Fitting an antibody to an LpdD-like protein

A protein surface that mixes oily side chains with charged ones poses a chemical dilemma. Covering the oily parts pays, but stripping water from nearby charges costs energy unless the binder supplies partners for them. That was the problem at a largely helical site on an LpdD-like chaperone-like domain-containing protein from Paenibacillus, approached here with an antibody Fv. All structures and changes in binding below were computed, not measured.

Target: MSSWKVPEQAIQCRVTAIGRDWLIVLTGGDKESDHHIGAISTIYRDLETEEPQVMTQSIPGHKEHLLTEDMAQEAAQVLNGNITIIAGVHFDHLKKEQIAEVVDASWQVFRSTLYKHLNHN

Starting antibody: VH: QVQLVQSGAEVKKPGSSVKVSCKASGDISSTFAISWVRQAPGQGLEWMGGILPYNGRTNYAPKFQDTVTITADKSTNTVYMEMRSLRSEDTAVYYCASLFFSFEDLEVFEPWGQGTLVTVSS VL: QSALTQPASVSGSPGQSITISCTGTSSEVGNLSFISWYQQHPGKAPKLMIFDVSDRPSGVSNRFSGSKSGNTASLTISGLQVEDEADYYCSSYRLSSYASVFGGGTKLTVL

Computed backbone of the complex, before any changes:
């Protein structure tokens, strides 16, 4: 029983600069036409206290906030400005053991995209 | 629901090693993560580390990174925690615990093993 | 120590409601993730009471509820009963590192 792997290019990540701020979109699934958004998180600094704040919205029945909240915080360690992370990961008939591979692949794609962007700056 | 059964109590001398087993009643690969958590007498719960049984990836709390090794054997549905260079302050009950979730539906059950007392004394 | 701070003890009388707090350190404001709550009676393994902030496992009384505001999660027990006397731990789990952290625990005394 060989390990199942997330298919090549099934998870995609894009980092887009919007002036001083950043939009990062992570999507994945069986077909590109079936991708949809499950959660969004924005990290910014409070204007008065200057403490980092995270705002998150999840679509009911979706748990991608478990990714977007942590991804926002990791991105804020290396990017300045307001950062919004959008994620939607949907694989039909995903087996329980395959969830770990989807999570791991999502993080690998996110980090690869983020840090490659910084290195080519 | 997966059930977790741990190996029996151990009495060890300082400087030695212990290896505690945690056997699952079903396919361990279907569990998202297995954690090891200890509790010294009269103290709180302390996370030591964990493993994703499907792919063998591990992570450790910094305090334990040099002395603890967690492994999984899919053929026997068993996770092991080995702790080396034992000291008297390592006397504790050691628990394994599973975590399951999915992105689309949270049917979380979190069975814990019954705990394994490890006593370290000269 | 733990990145999650809980009060050392709380107490209440039968029938009252009580709340136990769980706060991240100032360096982690607004980043509590996948918060769970565990009940532990003496000599027994912990039992999951609440996961993902406010979700309740099957078989857990609806007297137990969870919430989060800012960097503080809360466990509320309504209609307090003698058998609720136990230690309670919050925990956070992160998919970024596959790591957990536990709060220091809160001893609930029912008077």
């Amino acid at each position: 029983m060989s390990s199942w792997k997330v298919p090549e290019q099934a998870i995609q990540c894009r980092v887009t600069a919007i002036g001083r701020d950043w939009l990062i979109v992570l999507t994945g699934g069986d077909k590109e036409s079936d991708h949809h958004i499950g959660a969004i998180s924005t990290i910014y600094r409070d204007l008065e206290t200057e403490e980092p704040q995270v705002m998150t919205q999840s679509i009911p029945g979706h748990k991608e906030h478990l990714l977007t909240e942590d991804m926002a915080q990791e991105a804020a360690q290396v990017l300045n400005g307001n950062i919004t992370i959008i994620a939607g990961v949907h694989f039909d008939h995903l087996k329980k053991e395959q969830i770990a591979e989807v999570v791991d692949a999502s993080w690998q794609v996110f980090r690869s995209t983020l840090y490659k962007h910084l290195n080519h700056n | 629901q997966v059930q977790l059964v741990q190996s029996g109590a151990e009495v060890k001398k300082p400087g030695s090693s212990v290896k505690v087993s945690c056997k699952a009643s079903g396919d361990i690969s279907s569990t998202f993560a297995i954690s090891w958590v200890r509790q010294a007498p009269g103290q709180g719960l302390e996370w030591m580390g964990g493993i994703l049984p499907y792919n063998g990836r591990t992570n450790y709390a910094p305090k334990f990174q040099d002395t603890v090794t967690i492994t999984a054997d899919k053929s026997t549905n068993t996770v092991y925690m080995e702790m080396r260079s034992l000291r008297s302050e390592d006397t504790a009950v050691y628990y394994c615990a599973s975590l399951f979730f999915s992105f689309e539906d949270l049917e979380v059950f979190e069975p814990w093993g019954q705990g394994t007392l490890v006593t370290v004394s000269s | 120590q733990s990145a999650l701070t809980q009060p050392a003890s709380v107490s209440g009388s039968p029938g009252q409601s009580i709340t136990i707090s769980c706060t991240g350190t100032s360096s982690e404001v607004g980043n509590l993730s996948f918060i769970s709550w565990y009940q532990q009676h003496p000599g027994k393994a912990p039992k999951l009471m609440i996961f993902d902030v406010s979700d309740r496992p099957s078989g857990v009384s609806n007297r137990f509820s969870g919430s989060k505001s800012g960097n503080t999660a809360s466990l509320t027990i309504s209609g307090l009963q003698v058998e609720d006397e136990a230690d309670y731990y919050c925990s956070s789990y992160r998919l970024s590192s596959y790591a957990s952290v536990f709060g220091g625990g809160t001893k609930l005394t029912v008077l």

Numbering runs sequentially along each chain. Antibody residues are marked heavy or light, and the rest belong to the target.

The first variant combined heavy F103Y with light N31V and S33G. Heavy F103, in CDR-H3, lay against L67 and V103 and shared a backbone hydrogen bond with K63. Light N31 grazed Q73, and light S33 grazed E69 and D70. The predicted interface was far less stable, with no reliable placement of the antibody. Burying a hydroxyl among oily side chains may have been costly, though the light mutations could also have contributed.

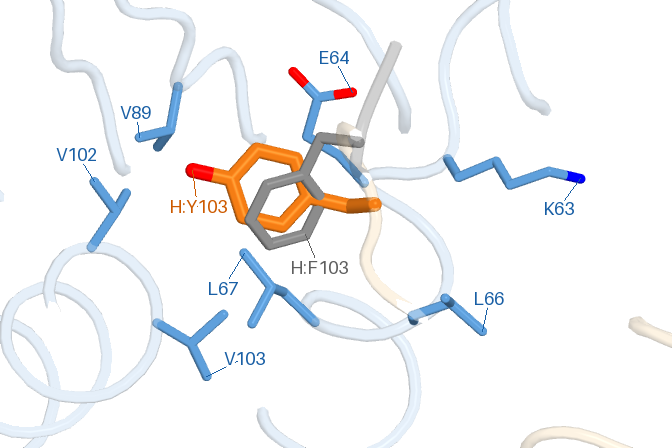
Heavy F103Y near target K63, L67 and V103, with the old side chain gray, the new one orange and target residues blue. The close-ups each come from a single predicted structure, whose polar contacts are dashed; the text follows the consensus of the predictions, so the two can differ.

Next, the starting design received heavy E107D, at a position with no lasting target contact, and light N31T, at the edge by Q73. Once these were introduced, the antibody became a tighter binder in the prediction, and the running best. Heavy D107 stayed out of contact, while light T31 rested on V54 and hydrogen-bonded to Q73. Light S33 also gained a bond to D70. Threonine's methyl and hydroxyl seemed suited to this mixed edge, although neither mutation was tested alone.

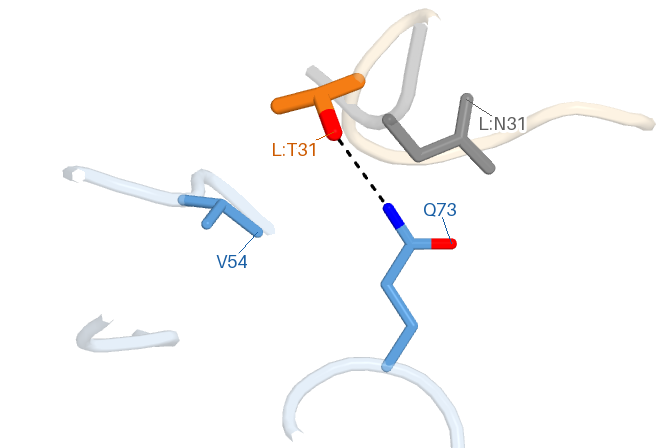
Light N31T with target V54 and Q73.

Heavy F103V was then paired with light R94S. The phenylalanine now nestled among E64, L67, V89, V102 and V103, while the arginine formed a salt bridge with D70 and a hydrogen bond with Q73. This variant was expected to bind far less tightly than the running best, and its position was uncertain. It probably left a cavity as well as giving up a charge pair.

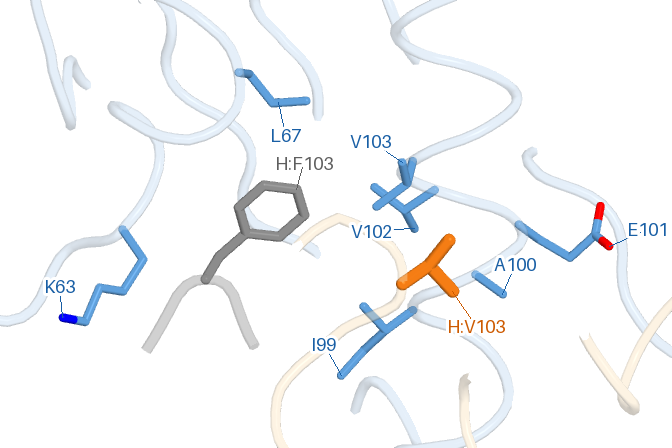
Heavy F103V laid onto the earlier design's pose, near target L67, V102 and V103.

Heavy F101T and light G30Y followed. Heavy F101 covered L66, I99 and V103, whereas light G30 only brushed P52. The modelled interface was much less stable and had no dependable geometry. Threonine may have covered too little of the oily patch, or tyrosine may have crowded the light loop.

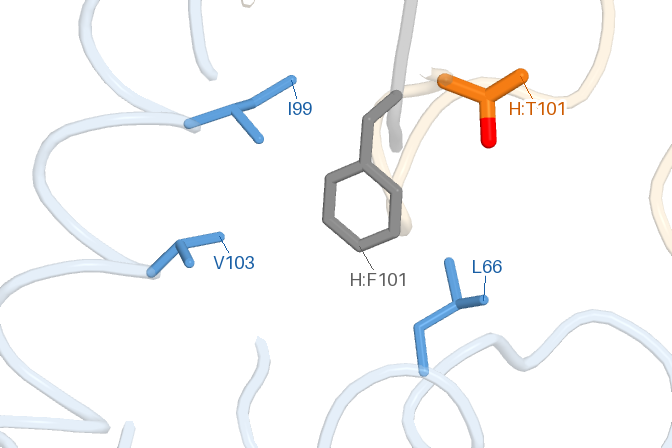
Heavy F101T with target L66, I99 and V103.

Another variant joined light T31V to light L95Y. The threonine contacted V54 and Q73. The leucine, in CDR-L3, touched L66 and V103 while its backbone bonded to D70 and W107. With these mutations, the antibody became a far weaker predicted binder, without a convincing fit. Valine could not supply threonine's side-chain hydrogen bond, and tyrosine was perhaps the wrong shape for leucine's space.

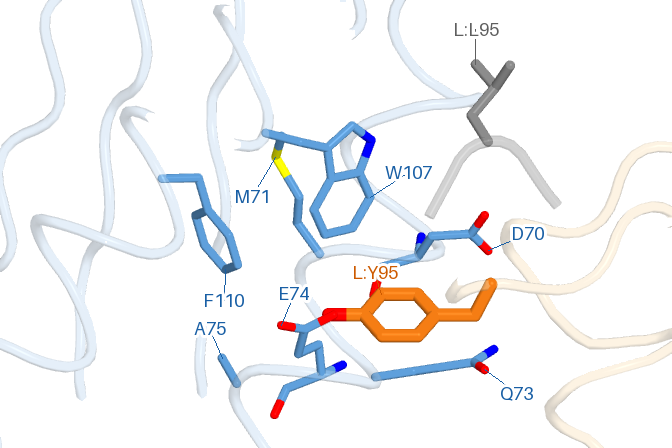
Light L95Y laid onto the earlier design's pose, near target D70, E74 and W107.

Heavy F101W and light L95Q altered two residues that both touched L66 and V103. The variant was predicted to bind much less tightly than the running best, and no clear binding mode emerged. Extra bulk on one side of this patch, or a polar amide on the other, could explain it.

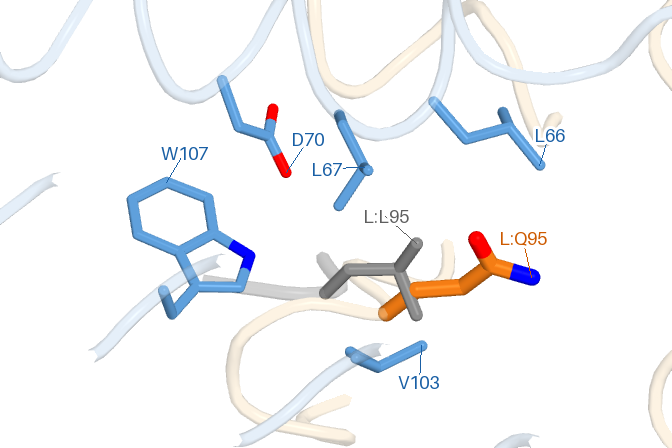
Light L95Q laid onto the earlier design's pose, near target L66, L67 and V103.

Heavy N55L, R57K and F109Y came together. In CDR-H2, heavy N55 hydrogen-bonded to E101 and D104, and heavy R57 paired with D104. Heavy F109 made no persistent target contact. The computed interface was more stable, so all three passed into the running best. Heavy L55 lay along A100, E101 and D104, heavy K57 kept the salt bridge, and heavy Y109 remained out of contact. Even acidic residues have nonpolar stems, and covering these may have been worth more than exposed hydrogen bonds, though the credit could not be divided.

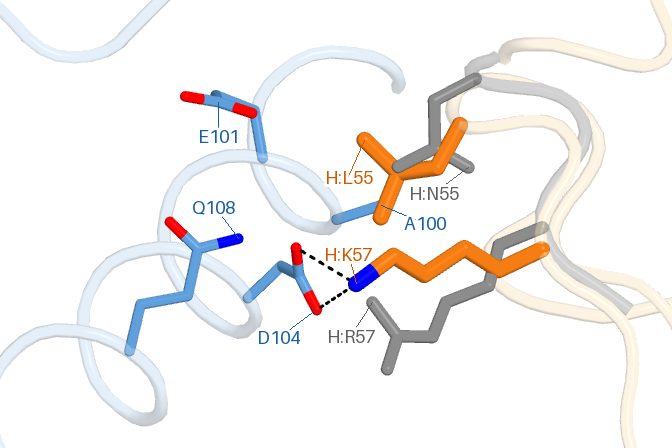
Heavy N55L and R57K with target A100, E101 and D104.

Heavy F101Y and light L95R returned to the two residues sharing L66 and V103. Once they were in place, predicted binding became far weaker and the antibody could not be placed with confidence. A hydroxyl and a positive charge would both be hard to satisfy against hydrocarbon.

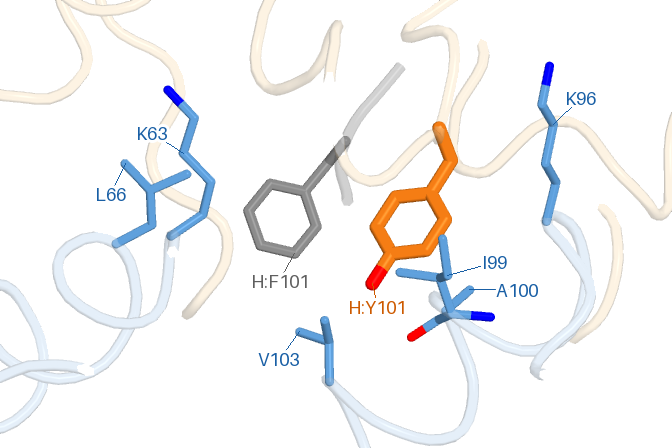
Heavy F101Y laid onto the earlier design's pose, near target L66, I99 and V103.

Heavy Y54D was tried with light S96T and Y98M. Heavy Y54 touched S3, E97, Q98 and E101 and bonded to the W4 backbone. Light S96 sat against D70 and W107, with backbone bonds to D70 and R111, and light Y98 bonded to D104. This variant was expected to bind far less tightly, with its orientation unresolved. Aspartate beside two glutamates likely brought repulsion, and both tyrosine hydroxyls were gone.

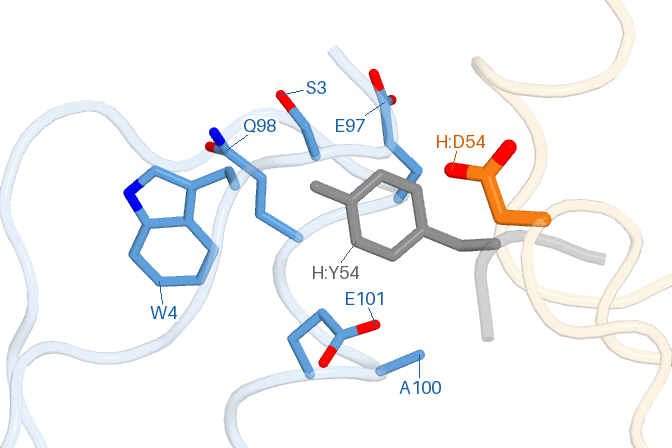
Heavy Y54D with target W4, E97 and E101.

Then came heavy F32Y and D105L. Heavy F32 covered I99, A100 and V103, while heavy D105 touched G61 and formed a salt bridge with K63. The predicted interface was less stable, and the running best stood. Heavy Y32 kept the same neighbours, but heavy L105 lost its hold on the target, and heavy F101 and F103 slipped from V103 and V89 respectively. The missing salt bridge was a plausible cause.

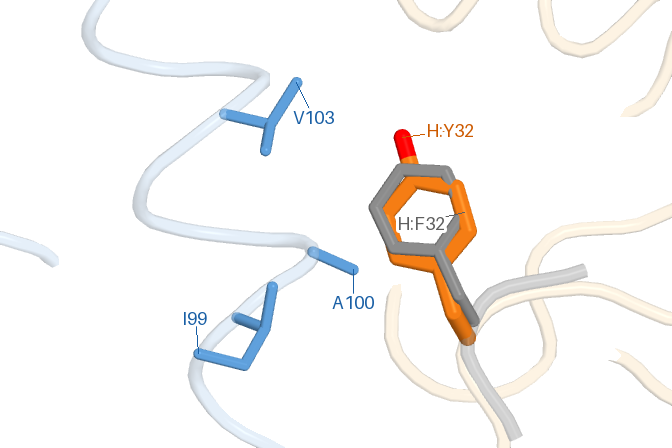
Heavy F32Y with target I99, A100 and V103.

Light I35L and D52Y were next. Light I35 had no steady contact with the target, whereas light D52 paired with K63 and touched and hydrogen-bonded to H65. With both introduced, the antibody became a tighter predicted binder and the new running best. Light L35 stayed clear of the target, and light Y52 lay against K63 and L66. Heavy F103 reached I99, light L95 reached L67, and hydrogen bonds from light T31 and S33 shifted to E69. Since heavy D105 and light D55 also paired with K63, the lost aspartate was perhaps dispensable, making room for a ring to extend the oily contact.

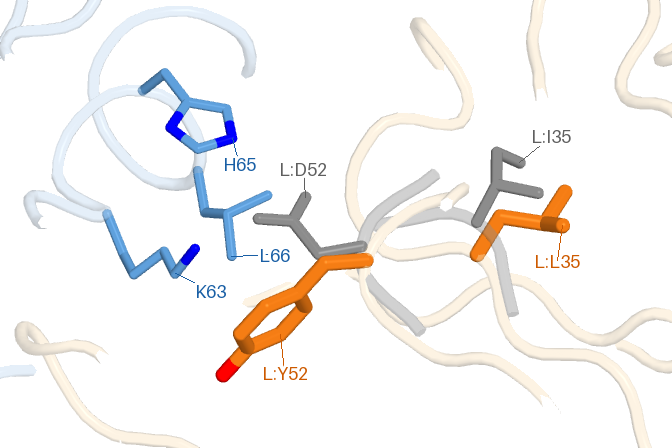
Light D52Y and I35L with target K63, H65 and L66.

Heavy F103N arrived with light S96R and Y98D. Heavy F103 filled its hydrophobic pocket, light S96 contacted D70, W107 and R111, and light Y98 touched V103 and bonded to D104. Modelling suggested far weaker binding than the running best and gave no trustworthy arrangement. An amide in the pocket, arginine near R111 and aspartate near D104 were all possible liabilities.

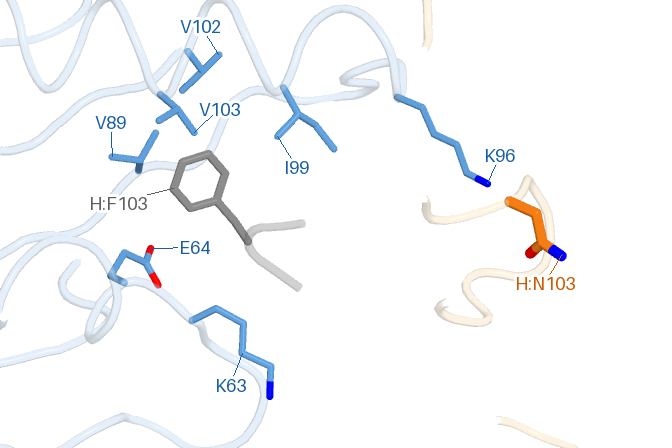
Heavy F103N laid onto the earlier design's pose, near target V89, I99, V102 and V103.

Light T31N and Y52D restored two starting residues. The threonine had contacted V54 and E69, and the tyrosine K63 and L66. The modelled interface was less stable, so neither reversal was kept. Light D52 recovered its bonds to K63 and H65, but light N31 made no lasting contact and heavy D105 lost its salt bridge. Although light V29 gained contacts, the result supported keeping the threonine and tyrosine as a pair.

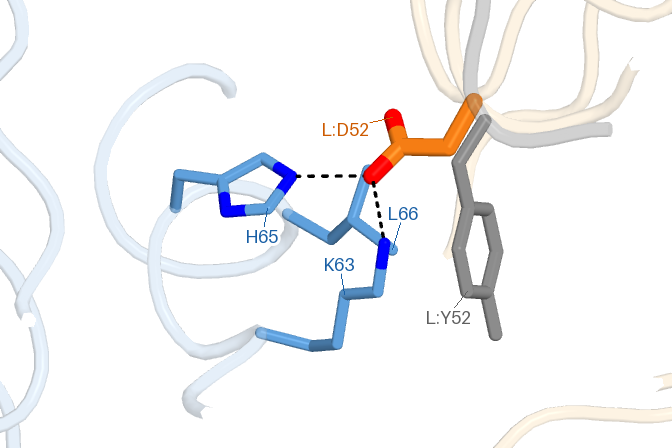
Light Y52D with target K63, H65 and L66.

Heavy S30T and Y54Q were combined with light L95W. Heavy S30 skimmed K96 and E97, heavy Y54 contacted S3, W4, E97 and E101, and light L95 touched L66, L67 and V103. After these mutations, the antibody became a much weaker binder in the calculation. Heavy T30 settled against K96, but heavy Q54 only grazed the surface, and light W95 kept L66 while losing L67 and V103. The larger tryptophan apparently fitted less well than leucine, and glutamine did not replace the tyrosine ring's packing.

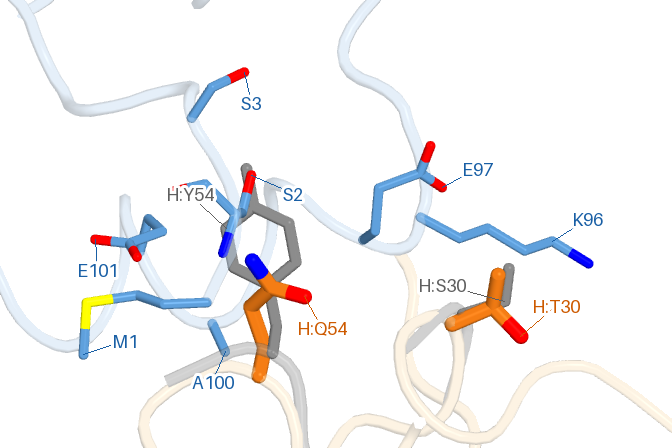
Heavy Y54Q and S30T with target S3, K96, E97 and E101.

Heavy F101N and light Y98H changed the ring over L66, I99 and V103 and the ring beside V103 and D104. The variant was predicted to bind far less tightly, with no well-defined complex. Smaller, more polar side chains probably covered this surface poorly.

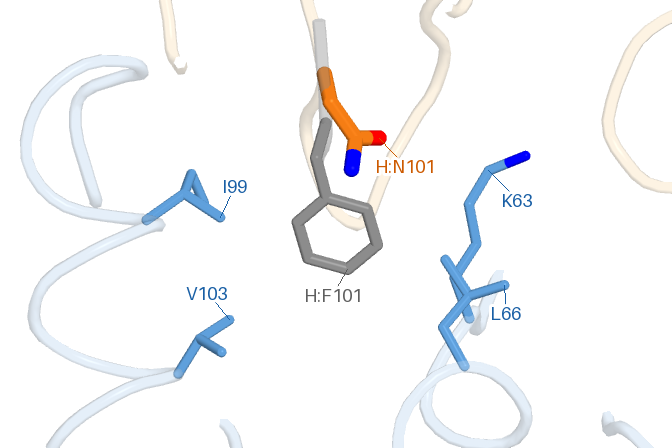
Heavy F101N with target L66, I99 and V103.

Heavy F103H was paired with light S33D. The phenylalanine was surrounded by L67, V89, I99, V102 and V103, and the serine bonded to E69. The computed interface was far less stable and its geometry doubtful. Histidine may have been too polar for the pocket, while aspartate would have faced a like charge.

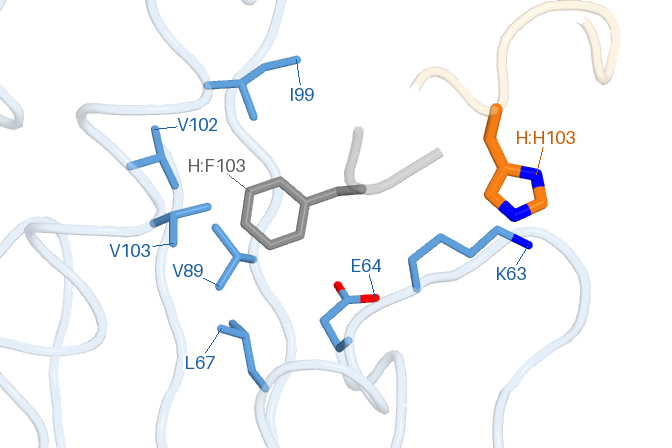
Heavy F103H laid onto the earlier design's pose, near target L67, V89, I99 and V102.

Light R94N and Y98G replaced the arginine bonded to D70 and Q73 and the tyrosine against V103 and D104. Once they were introduced, the antibody became a far weaker predicted binder, with no secure docking position. Losing both side chains' partnerships with the target's aspartates likely loosened CDR-L3.

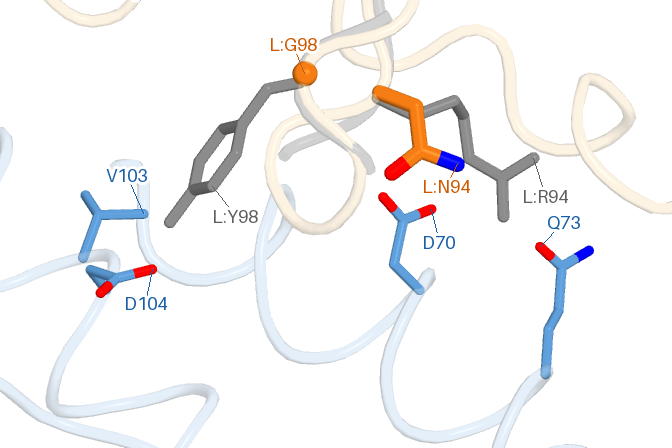
Light Y98G and R94N laid onto the earlier design's pose, near target D70, Q73, V103 and D104.

The best design overall carried heavy N55L, R57K, E107D and F109Y with light N31T, I35L and D52Y. It was predicted to bind far better than the start, through a confidently modelled interface.

Final antibody: VH: QVQLVQSGAEVKKPGSSVKVSCKASGDISSTFAISWVRQAPGQGLEWMGGILPYLGKTNYAPKFQDTVTITADKSTNTVYMEMRSLRSEDTAVYYCASLFFSFEDLDVYEPWGQGTLVTVSS VL: QSALTQPASVSGSPGQSITISCTGTSSEVGTLSFLSWYQQHPGKAPKLMIFYVSDRPSGVSNRFSGSKSGNTASLTISGLQVEDEADYYCSSYRLSSYASVFGGGTKLTVL

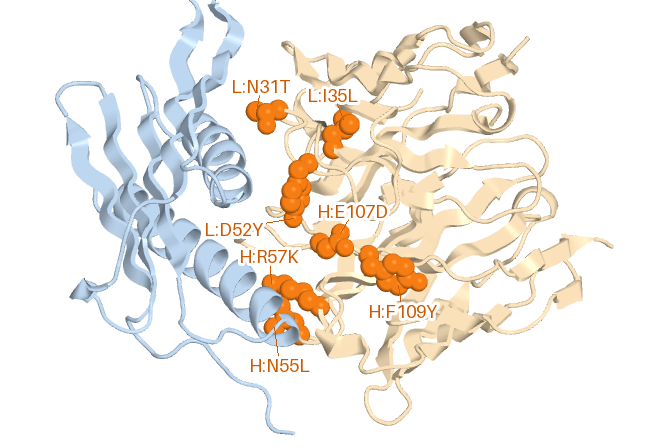
The final complex, with the target pale blue, the antibody pale orange and side chains that differ from the start as orange spheres.

Because mutations always came in groups, the preferences of single positions remain inferences. The predictions favored a closely fitted hydrophobic centre over L66, L67, I99 and V103, carried by phenylalanine at heavy 101 and 103 and leucine at light 95, with heavy F32 alongside. Every variant that changed any of the first three fared far worse, whether the replacement was smaller, larger or more polar.

Around that centre, they favored keeping charged partners: light R94 for D70, heavy K57 for D104, and heavy D105 and light D55 for K63. They also favored edge residues with some nonpolar surface, namely tyrosine at heavy 54, light 52 and light 98, leucine at heavy 55 and threonine at light 31, along with a small serine at light 96. The things to avoid, on this computed evidence, were polar groups or altered shapes in the centre, the loss of salt bridges to D70 or from heavy D105, and new acids facing E69, E97, E101 or D104.